The target is a DUF4275 family protein from Planococcaceae, with the sequence: MDEFIQTQTNRLQAINVGYEVVPNSNNEMEQRWEEAFAIGISKSQKRKLAFKQCMWNVFSWGKIKCLKEHQAKGAFDLQKKAGCYLICTSSEEAIFISKASRLKAKDITHIGSDLYIVDDRFTWTYVLTHEEDCGPYFYKP

The starting design is a 65-residue minibinder: SNDEMHDMLEVLLSKLPDGQVERVKQRARELRKEAKAAGAPEALVQFYHILKDVAINIQSERAEQ

This is the structural model for those sequences.
Amino acid sequence: MDEFIQTQTNRLQAINVGYEVVPNSNNEMEQRWEEAFAIGISKSQKRKLAFKQCMWNVFSWGKIKCLKEHQAKGAFDLQKKAGCYLICTSSEEAIFISKASRLKAKDITHIGSDLYIVDDRFTWTYVLTHEEDCGPYFYKP
Amino acid sequence: SNDEMHDMLEVLLSKLPDGQVERVKQRARELRKEAKAAGAPEALVQFYHILKDVAINIQSERAEQ
């Protein structure tokens, strides 16, 4: 079992949040995230900021203005939530939560990888990184 | 600019052996954390962050060759 899936599903079960494991074949979710949040950044710029490895560098390099750290956590907690995806760039599976209204920043755990949370229409994203001194980030274009 | 800083650092690091690129990556990460904790200017923190990412890019490009 994928370590990302095992970790996140165990956590969601412990707080009684329903979920569905969905496929993420050929980085489909990452491509969709890119189109929603990073479309204005050129291919050349994406290469320089190591986007393929660390999509969150659009925020950490300052290419996209976003909320950071405690402000990002606060925005996520206040964000009205319906359906959400949890995406880990190392996983061929993602997690879908159809009723995400209960999720708070304190409930989110990641396992030393980058975690991208996005609403089901890809209108906002909350991002935790594998670098403890980078992020979290919150972005709603 | 971060782009100009990236371009300069890429030139400087592109000739280093793999082991030295890895050491630069790890040291840049450590220096970024130390600078941030010490309240150093944002420009210095950002310099170390970009240096780390240049090292990642070099490692990634070499792995694809």
């Amino acid at each position: 079992m994928d370590e990302f899936i095992q970790t996140q599903t165990n956590r969601l079960q412990a707080i009684n949040v329903g979920y569905e494991v969905v496929p993420n074949s050929n980085n489909e979710m990452e491509q969709r995230w890119e189109e929603a949040f990073a479309i204005g950044i050129s291919k050349s710029q994406k290469r320089k900021l190591a986007f393929k490895q660390c999509m969150w560098n659009v925020f950490s390099w300052g290419k996209i203005k976003c909320l950071k750290e405690h402000q990002a956590k606060g925005a996520f907690d206040l964000q009205k939530k319906a359906g959400c995806y949890l995406i880990c760039t190392s996983s061929e599976e993602a997690i879908f939560i159809s009723k995400a209204s209960r999720l708070k920043a304190k409930d989110i755990t990641h396992i030393g990888s980058d975690l991208y949370i996005v609403d089901d229409r890809f209108t906002w994203t909350y991002v935790l990184t594998h670098e403890e001194d980078c992020g979290p980030y919150f972005y709603k274009p | 600019s971060n782009d100009e800083m990236h371009d300069m650092l890429e030139v400087l690091l592109s000739k280093l052996p793999d082991g030295q690129v890895e050491r630069v990556k790890q040291r840049a990460r450590e220096l970024r954390k130390e600078a941030k904790a010490a309240g150093a200017p944002e420009a210095l923190v950002q310099f170390y962050h970009i240096l780390k990412d240049v090292a990642i890019n070099i490692q990634s490009e070499r792995a694809e060759q």

The site on the target has a helical part, where Trp56, Asn57, Ser60 and Trp61 lie alongside the basic Arg47 and Lys48, and a loop carrying the acidic Glu131, Glu132 and Asp133. The binder's first helix meets the helical part, its second meets the loop, and its third reaches both. All structures and binding outcomes here are computed predictions, not measurements. Each trial makes one mutation in the parent sequence, meaning the best binder so far, and is judged against it.

Problem 1. Should I prioritize asparagine in place of Asp53 when choosing which binders to make?

Solution. No, deprioritize it; predicted binding falls sharply. Asp53, in the binder's third helix, hydrogen-bonds to the target's Asn57 and Trp61. Asparagine keeps the first bond but only rests against Trp61. Elsewhere, binder Asn2 and Gln46 lose their bonds to the target backbone and Lys36 loses a salt bridge, although Arg29 gains a backbone bond. The charged carboxylate is probably the better acceptor for the tryptophan's ring NH.

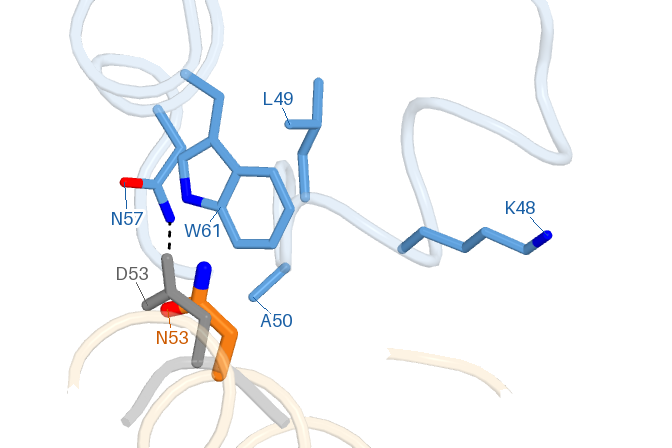
Asparagine (orange) in place of binder Asp53 (gray), with target residues including Ala50, Asn57 and Trp61 in blue. Here and below, any dashes link polar atoms that lie close in one sampled model; the text follows the consensus of the predictions, so the two can differ.

Problem 2. Is tyrosine in place of the binder's Lys52 expected to be affinity-enhancing or affinity-reducing?

Solution. It is expected to be reducing. This third-helix lysine forms a salt bridge with target Glu131. Tyrosine lies against that glutamate and hydrogen-bonds to it and to neighbouring His130, but these neutral contacts apparently cannot replace the charge pair.

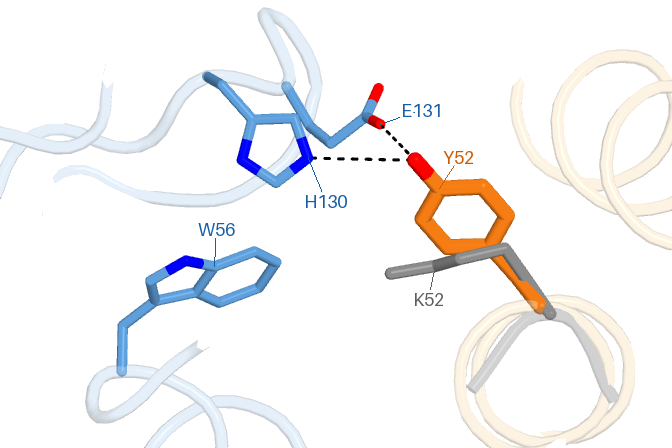
Tyrosine in place of binder Lys52, with target Trp56, His130 and Glu131.

Problem 3. Tyrosine in place of the binder's Ser60: keep or toss, binding-wise?

Solution. Toss; modelled binding worsens. The serine, late in the third helix, hydrogen-bonds to target Gln53, whereas tyrosine merely leans on it. Binder His6 also loses its bond to the backbone of target Lys48. A small polar side chain seems to fit better here.

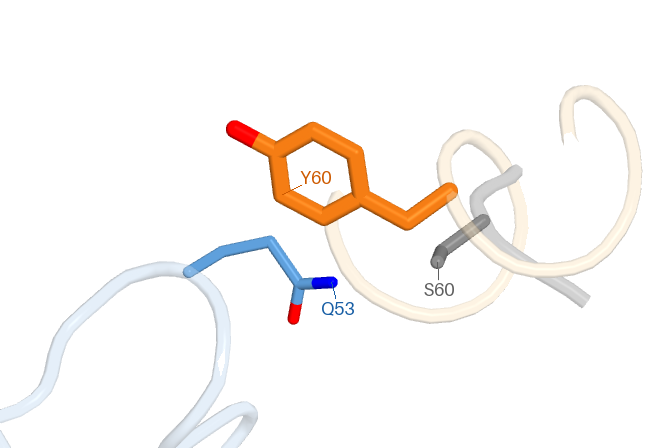
Tyrosine in place of binder Ser60, with target Gln53.

Problem 4. How would you describe the impact on binding of histidine in place of Lys33?

Solution. Strongly negative, the prediction says. Lys33, in the second helix, sits against target Asp133. Histidine keeps that contact and adds a hydrogen bond, but salt bridges disappear between binder Arg32 and target Asp133 and between binder Glu10 and target Arg47. A mostly neutral ring may suit the acidic loop less than a positive charge does.

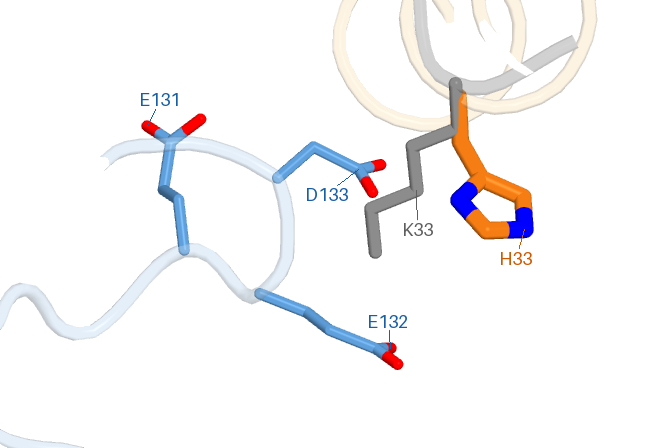
Histidine in place of binder Lys33, with target Glu131, Glu132 and Asp133.

Problem 5. Should I prioritize arginine in place of Lys33?

Solution. There is no particular reason to; predicted binding is about the same. Arginine still touches target Asp133 and forms salt bridges with both it and Glu131. Taken with the histidine trial, this suggests that keeping the charge matters more than adding bridges. The parent sequence retains lysine.

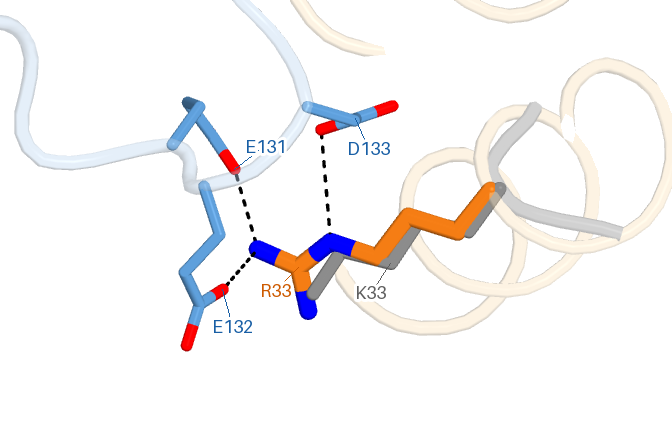
Arginine in place of binder Lys33, with target Glu131, Glu132 and Asp133.

Problem 6. Is threonine in place of His49 expected to enhance or reduce affinity?

Solution. It is expected to reduce it. His49, in the third helix, packs against the target's Trp56 and Ser60 and hydrogen-bonds to that serine. Threonine only grazes target Ser60 and Trp61, probably because it is too short. The binder's second helix gains contacts with the acidic loop but loses its bridge to target Glu69, while the first helix loses polar links to target Trp61 and Lys63.

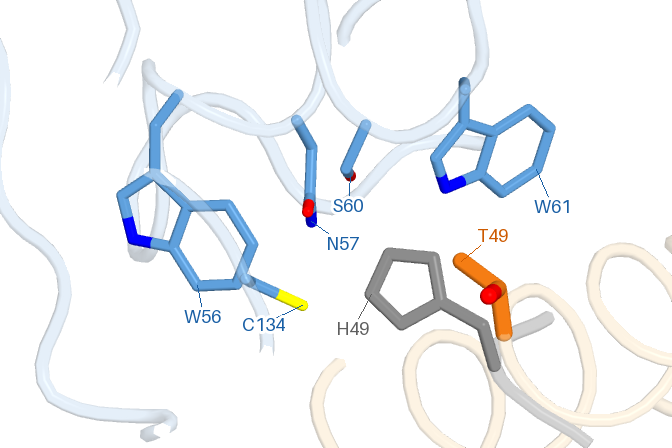
Threonine in place of binder His49, with target Trp56, Asn57, Ser60 and Trp61.

Problem 7. Tyrosine in place of Asp3: keep or toss?

Solution. Keep; predicted binding improves. Asp3, near the start of the first helix, makes a salt bridge with target Lys63. Tyrosine gives this up and packs against the target's Gln45, Lys48 and Trp61. Covering that surface with a ring is plausibly worth more than the ion pair. The mutation joins the parent sequence.

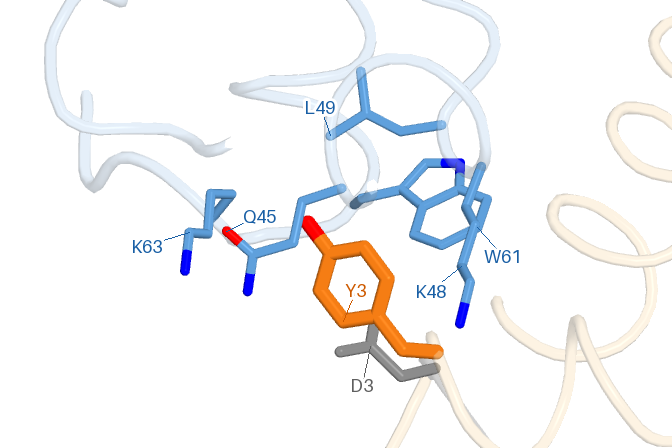
Tyrosine in place of binder Asp3, with target Gln45, Lys48, Trp61 and Lys63.

Problem 8. How would you describe the impact of phenylalanine in place of Arg32?

Solution. Strongly negative, as computed. From the second helix, Arg32 bridges to both Glu131 and Asp133 of the target. Phenylalanine lies against target Asp133 and Cys134 but has no charge to offer, and binder Arg29 and Lys33 lose their contacts with the loop as well. The arginine may help hold this whole stretch in position.

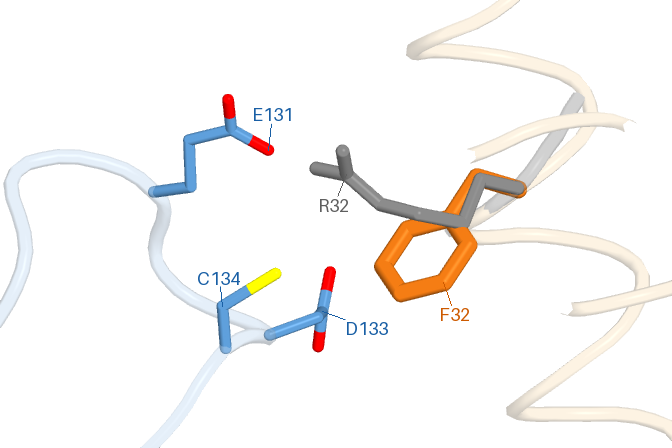
Phenylalanine in place of binder Arg32, with target Glu131, Asp133 and Cys134.

Problem 9. Does methionine in place of Arg32 deserve priority?

Solution. No; predicted binding drops steeply. Methionine loses both salt bridges and only brushes target Asp133 and Cys134, while binder Ile56 comes away from target Gln53. A long, flexible side chain appears insufficient without the charged tip.

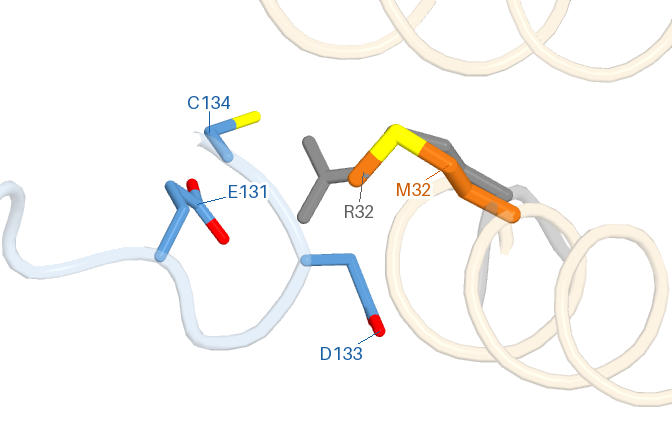
Methionine in place of binder Arg32, with target Glu131, Asp133 and Cys134.

Problem 10. Is arginine in place of His6 expected to be affinity-enhancing or affinity-reducing?

Solution. It is expected to be greatly reducing. His6, in the first helix, nestles against the target's Lys48 and Trp61 and hydrogen-bonds to the Lys48 backbone. The arginine variant cannot be placed reliably, so no new contacts are available to explain the result. A long cation beside the target's basic residues is one possible cause.

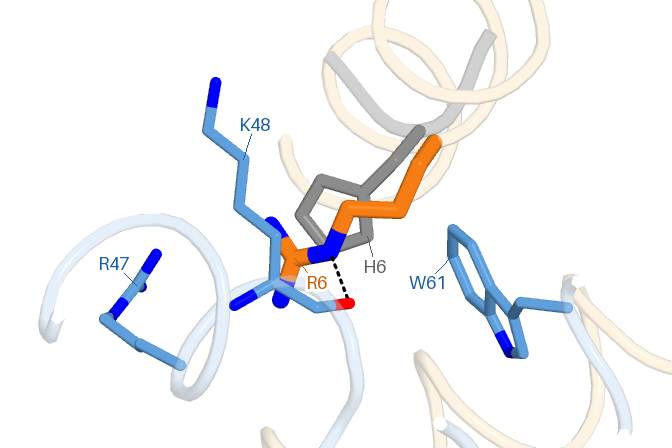
Arginine in place of binder His6, with target Arg47, Lys48 and Trp61.

Problem 11. Isoleucine in place of His49: keep or toss?

Solution. Toss; computed binding worsens. In the current parent sequence, His49 packs against target Trp56 and Ser60 and hydrogen-bonds to target Asn57 and Ser60. Isoleucine, like threonine, scarcely reaches the target's Ser60 and Trp61, and new contacts between binder Lys36 and target Asp133 do not compensate. Neither branched side chain seems able to match the ring's reach and hydrogen bonding.

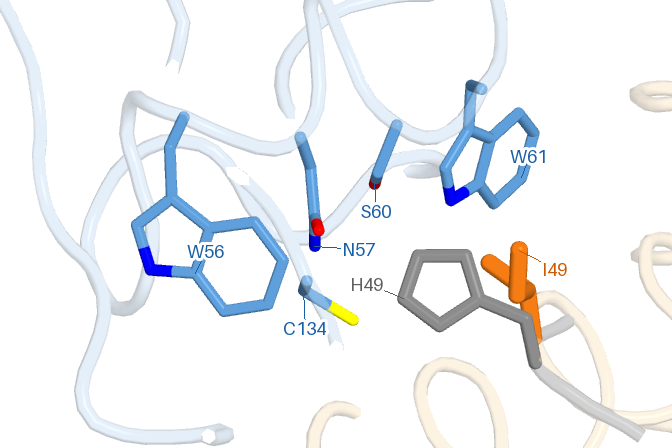
Isoleucine in place of binder His49, with target Trp56, Asn57, Ser60 and Trp61.

Problem 12. What is the impact on binding of lysine in place of Gln46?

Solution. Negligible, according to the prediction. Gln46, in the third helix, hydrogen-bonds to the backbone of target Ser60, whereas lysine makes only glancing contact with target Trp61. Meanwhile, binder Lys36 gains packing and a salt bridge with target Asp133. Either the lost bond matters little or the changes cancel. The parent sequence keeps glutamine.

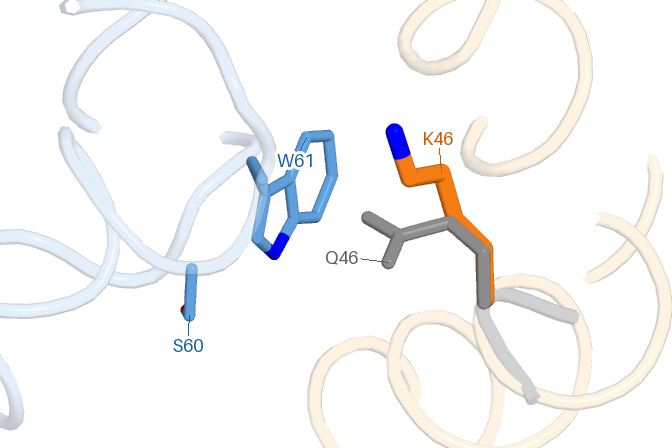
Lysine in place of binder Gln46, with target Ser60 and Trp61.

Problem 13. Should I prioritize lysine in place of Asn2?

Solution. Yes, prioritize it; predicted binding rises. At the tip of the first helix, both residues rest on target Trp61 and hydrogen-bond to its backbone, so the contacts do not explain the gain. Lys2 joins Tyr3 in the parent sequence.

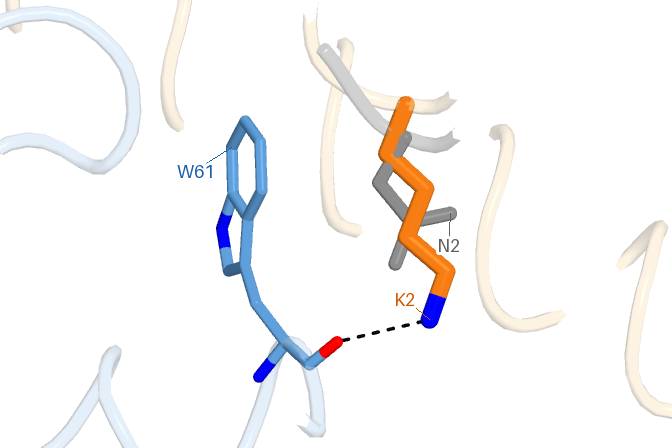
Lysine in place of binder Asn2, with target Trp61.

Problem 14. Is tyrosine in place of Arg32 expected to enhance or reduce affinity?

Solution. A large reduction is expected. The arginine that pairs with target Glu131 and Asp133 is gone, and no trustworthy bound arrangement emerges for tyrosine. As with phenylalanine and methionine, the missing charge is the likeliest reason.

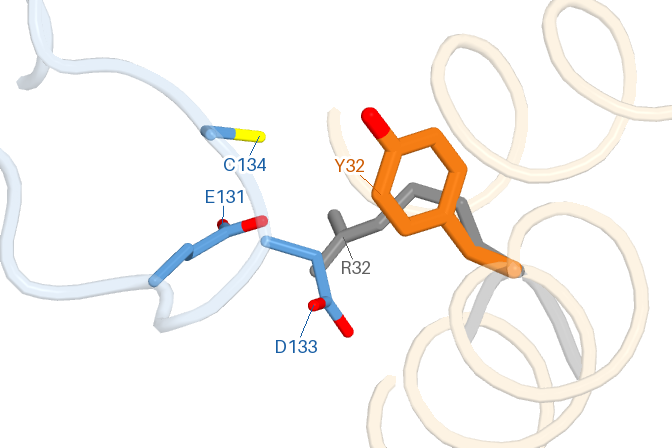
Tyrosine in place of binder Arg32, with target Glu131, Asp133 and Cys134.

Problem 15. Glutamate in place of Lys36: keep or toss?

Solution. Toss; modelled binding is far worse. Lys36, in the second helix, lies against target Asp133 and hydrogen-bonds to its backbone. Glutamate instead puts a negative charge near the target's Glu69 and Asp133, which probably repel it.

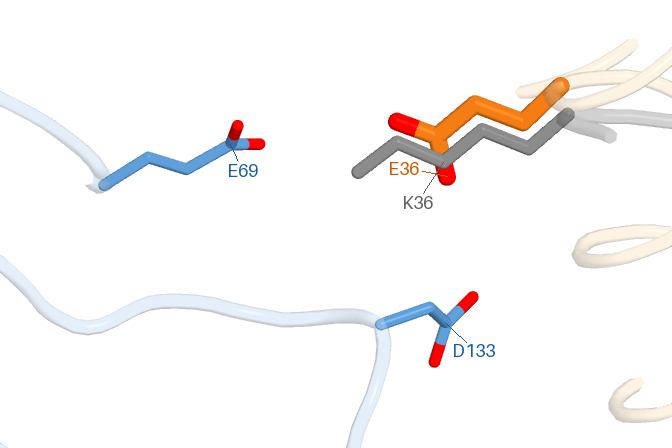
Glutamate in place of binder Lys36, with target Glu69 and Asp133.

Problem 16. How would you describe the impact of glycine in place of the binder's Lys52?

Solution. It is predicted to be negative. The lysine's salt bridge to target Glu131 vanishes, and glycine makes no lasting contact, although binder Lys33 picks up a bridge to the same glutamate. Lost charge would account for both this trial and the tyrosine one, and glycine may also loosen the helix.

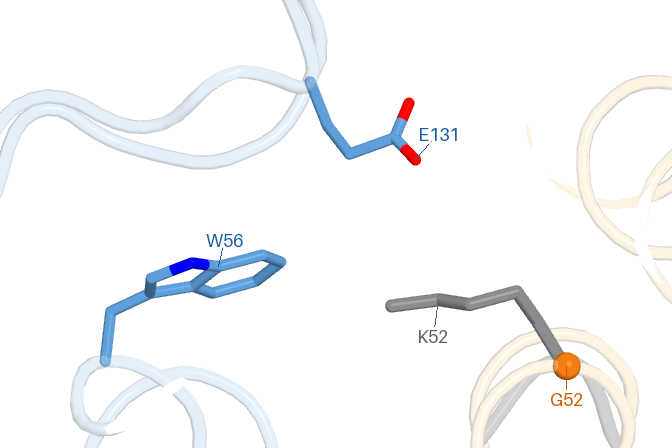
Glycine in place of binder Lys52, with target Trp56 and Glu131.

The best design overall carries lysine in place of Asn2 and tyrosine in place of Asp3. It is predicted to bind far better than the start, and its interface is modelled with confidence. Its sequence is: SKYEMHDMLEVLLSKLPDGQVERVKQRARELRKEAKAAGAPEALVQFYHILKDVAINIQSERAEQ

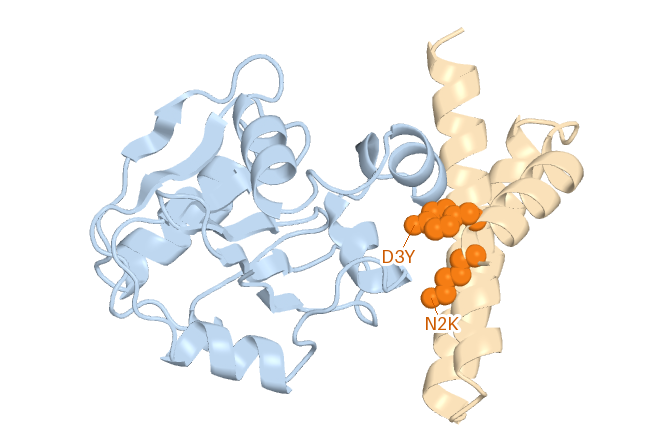
The final complex, with the target in pale blue, the binder in pale orange and the binder's Lys2 and Tyr3 as orange spheres.

The predictions favor a binder that faces the target's acidic loop with positive charge: arginine at position 32, lysine or arginine at 33, and lysine at 36 and 52. Around the target's Trp61 and its neighbours, they favor lysine at binder position 2, a tyrosine ring at 3, histidines that both pack and hydrogen-bond at 6 and 49, and aspartate at 53. A small hydrogen-bonding serine suits binder position 60, while 46 tolerates either glutamine or lysine. They argue against neutral or acidic replacements for the cations facing the loop, against arginine at 6 or short branched residues at 49, against neutralizing Asp53, and against a bulky ring at 60.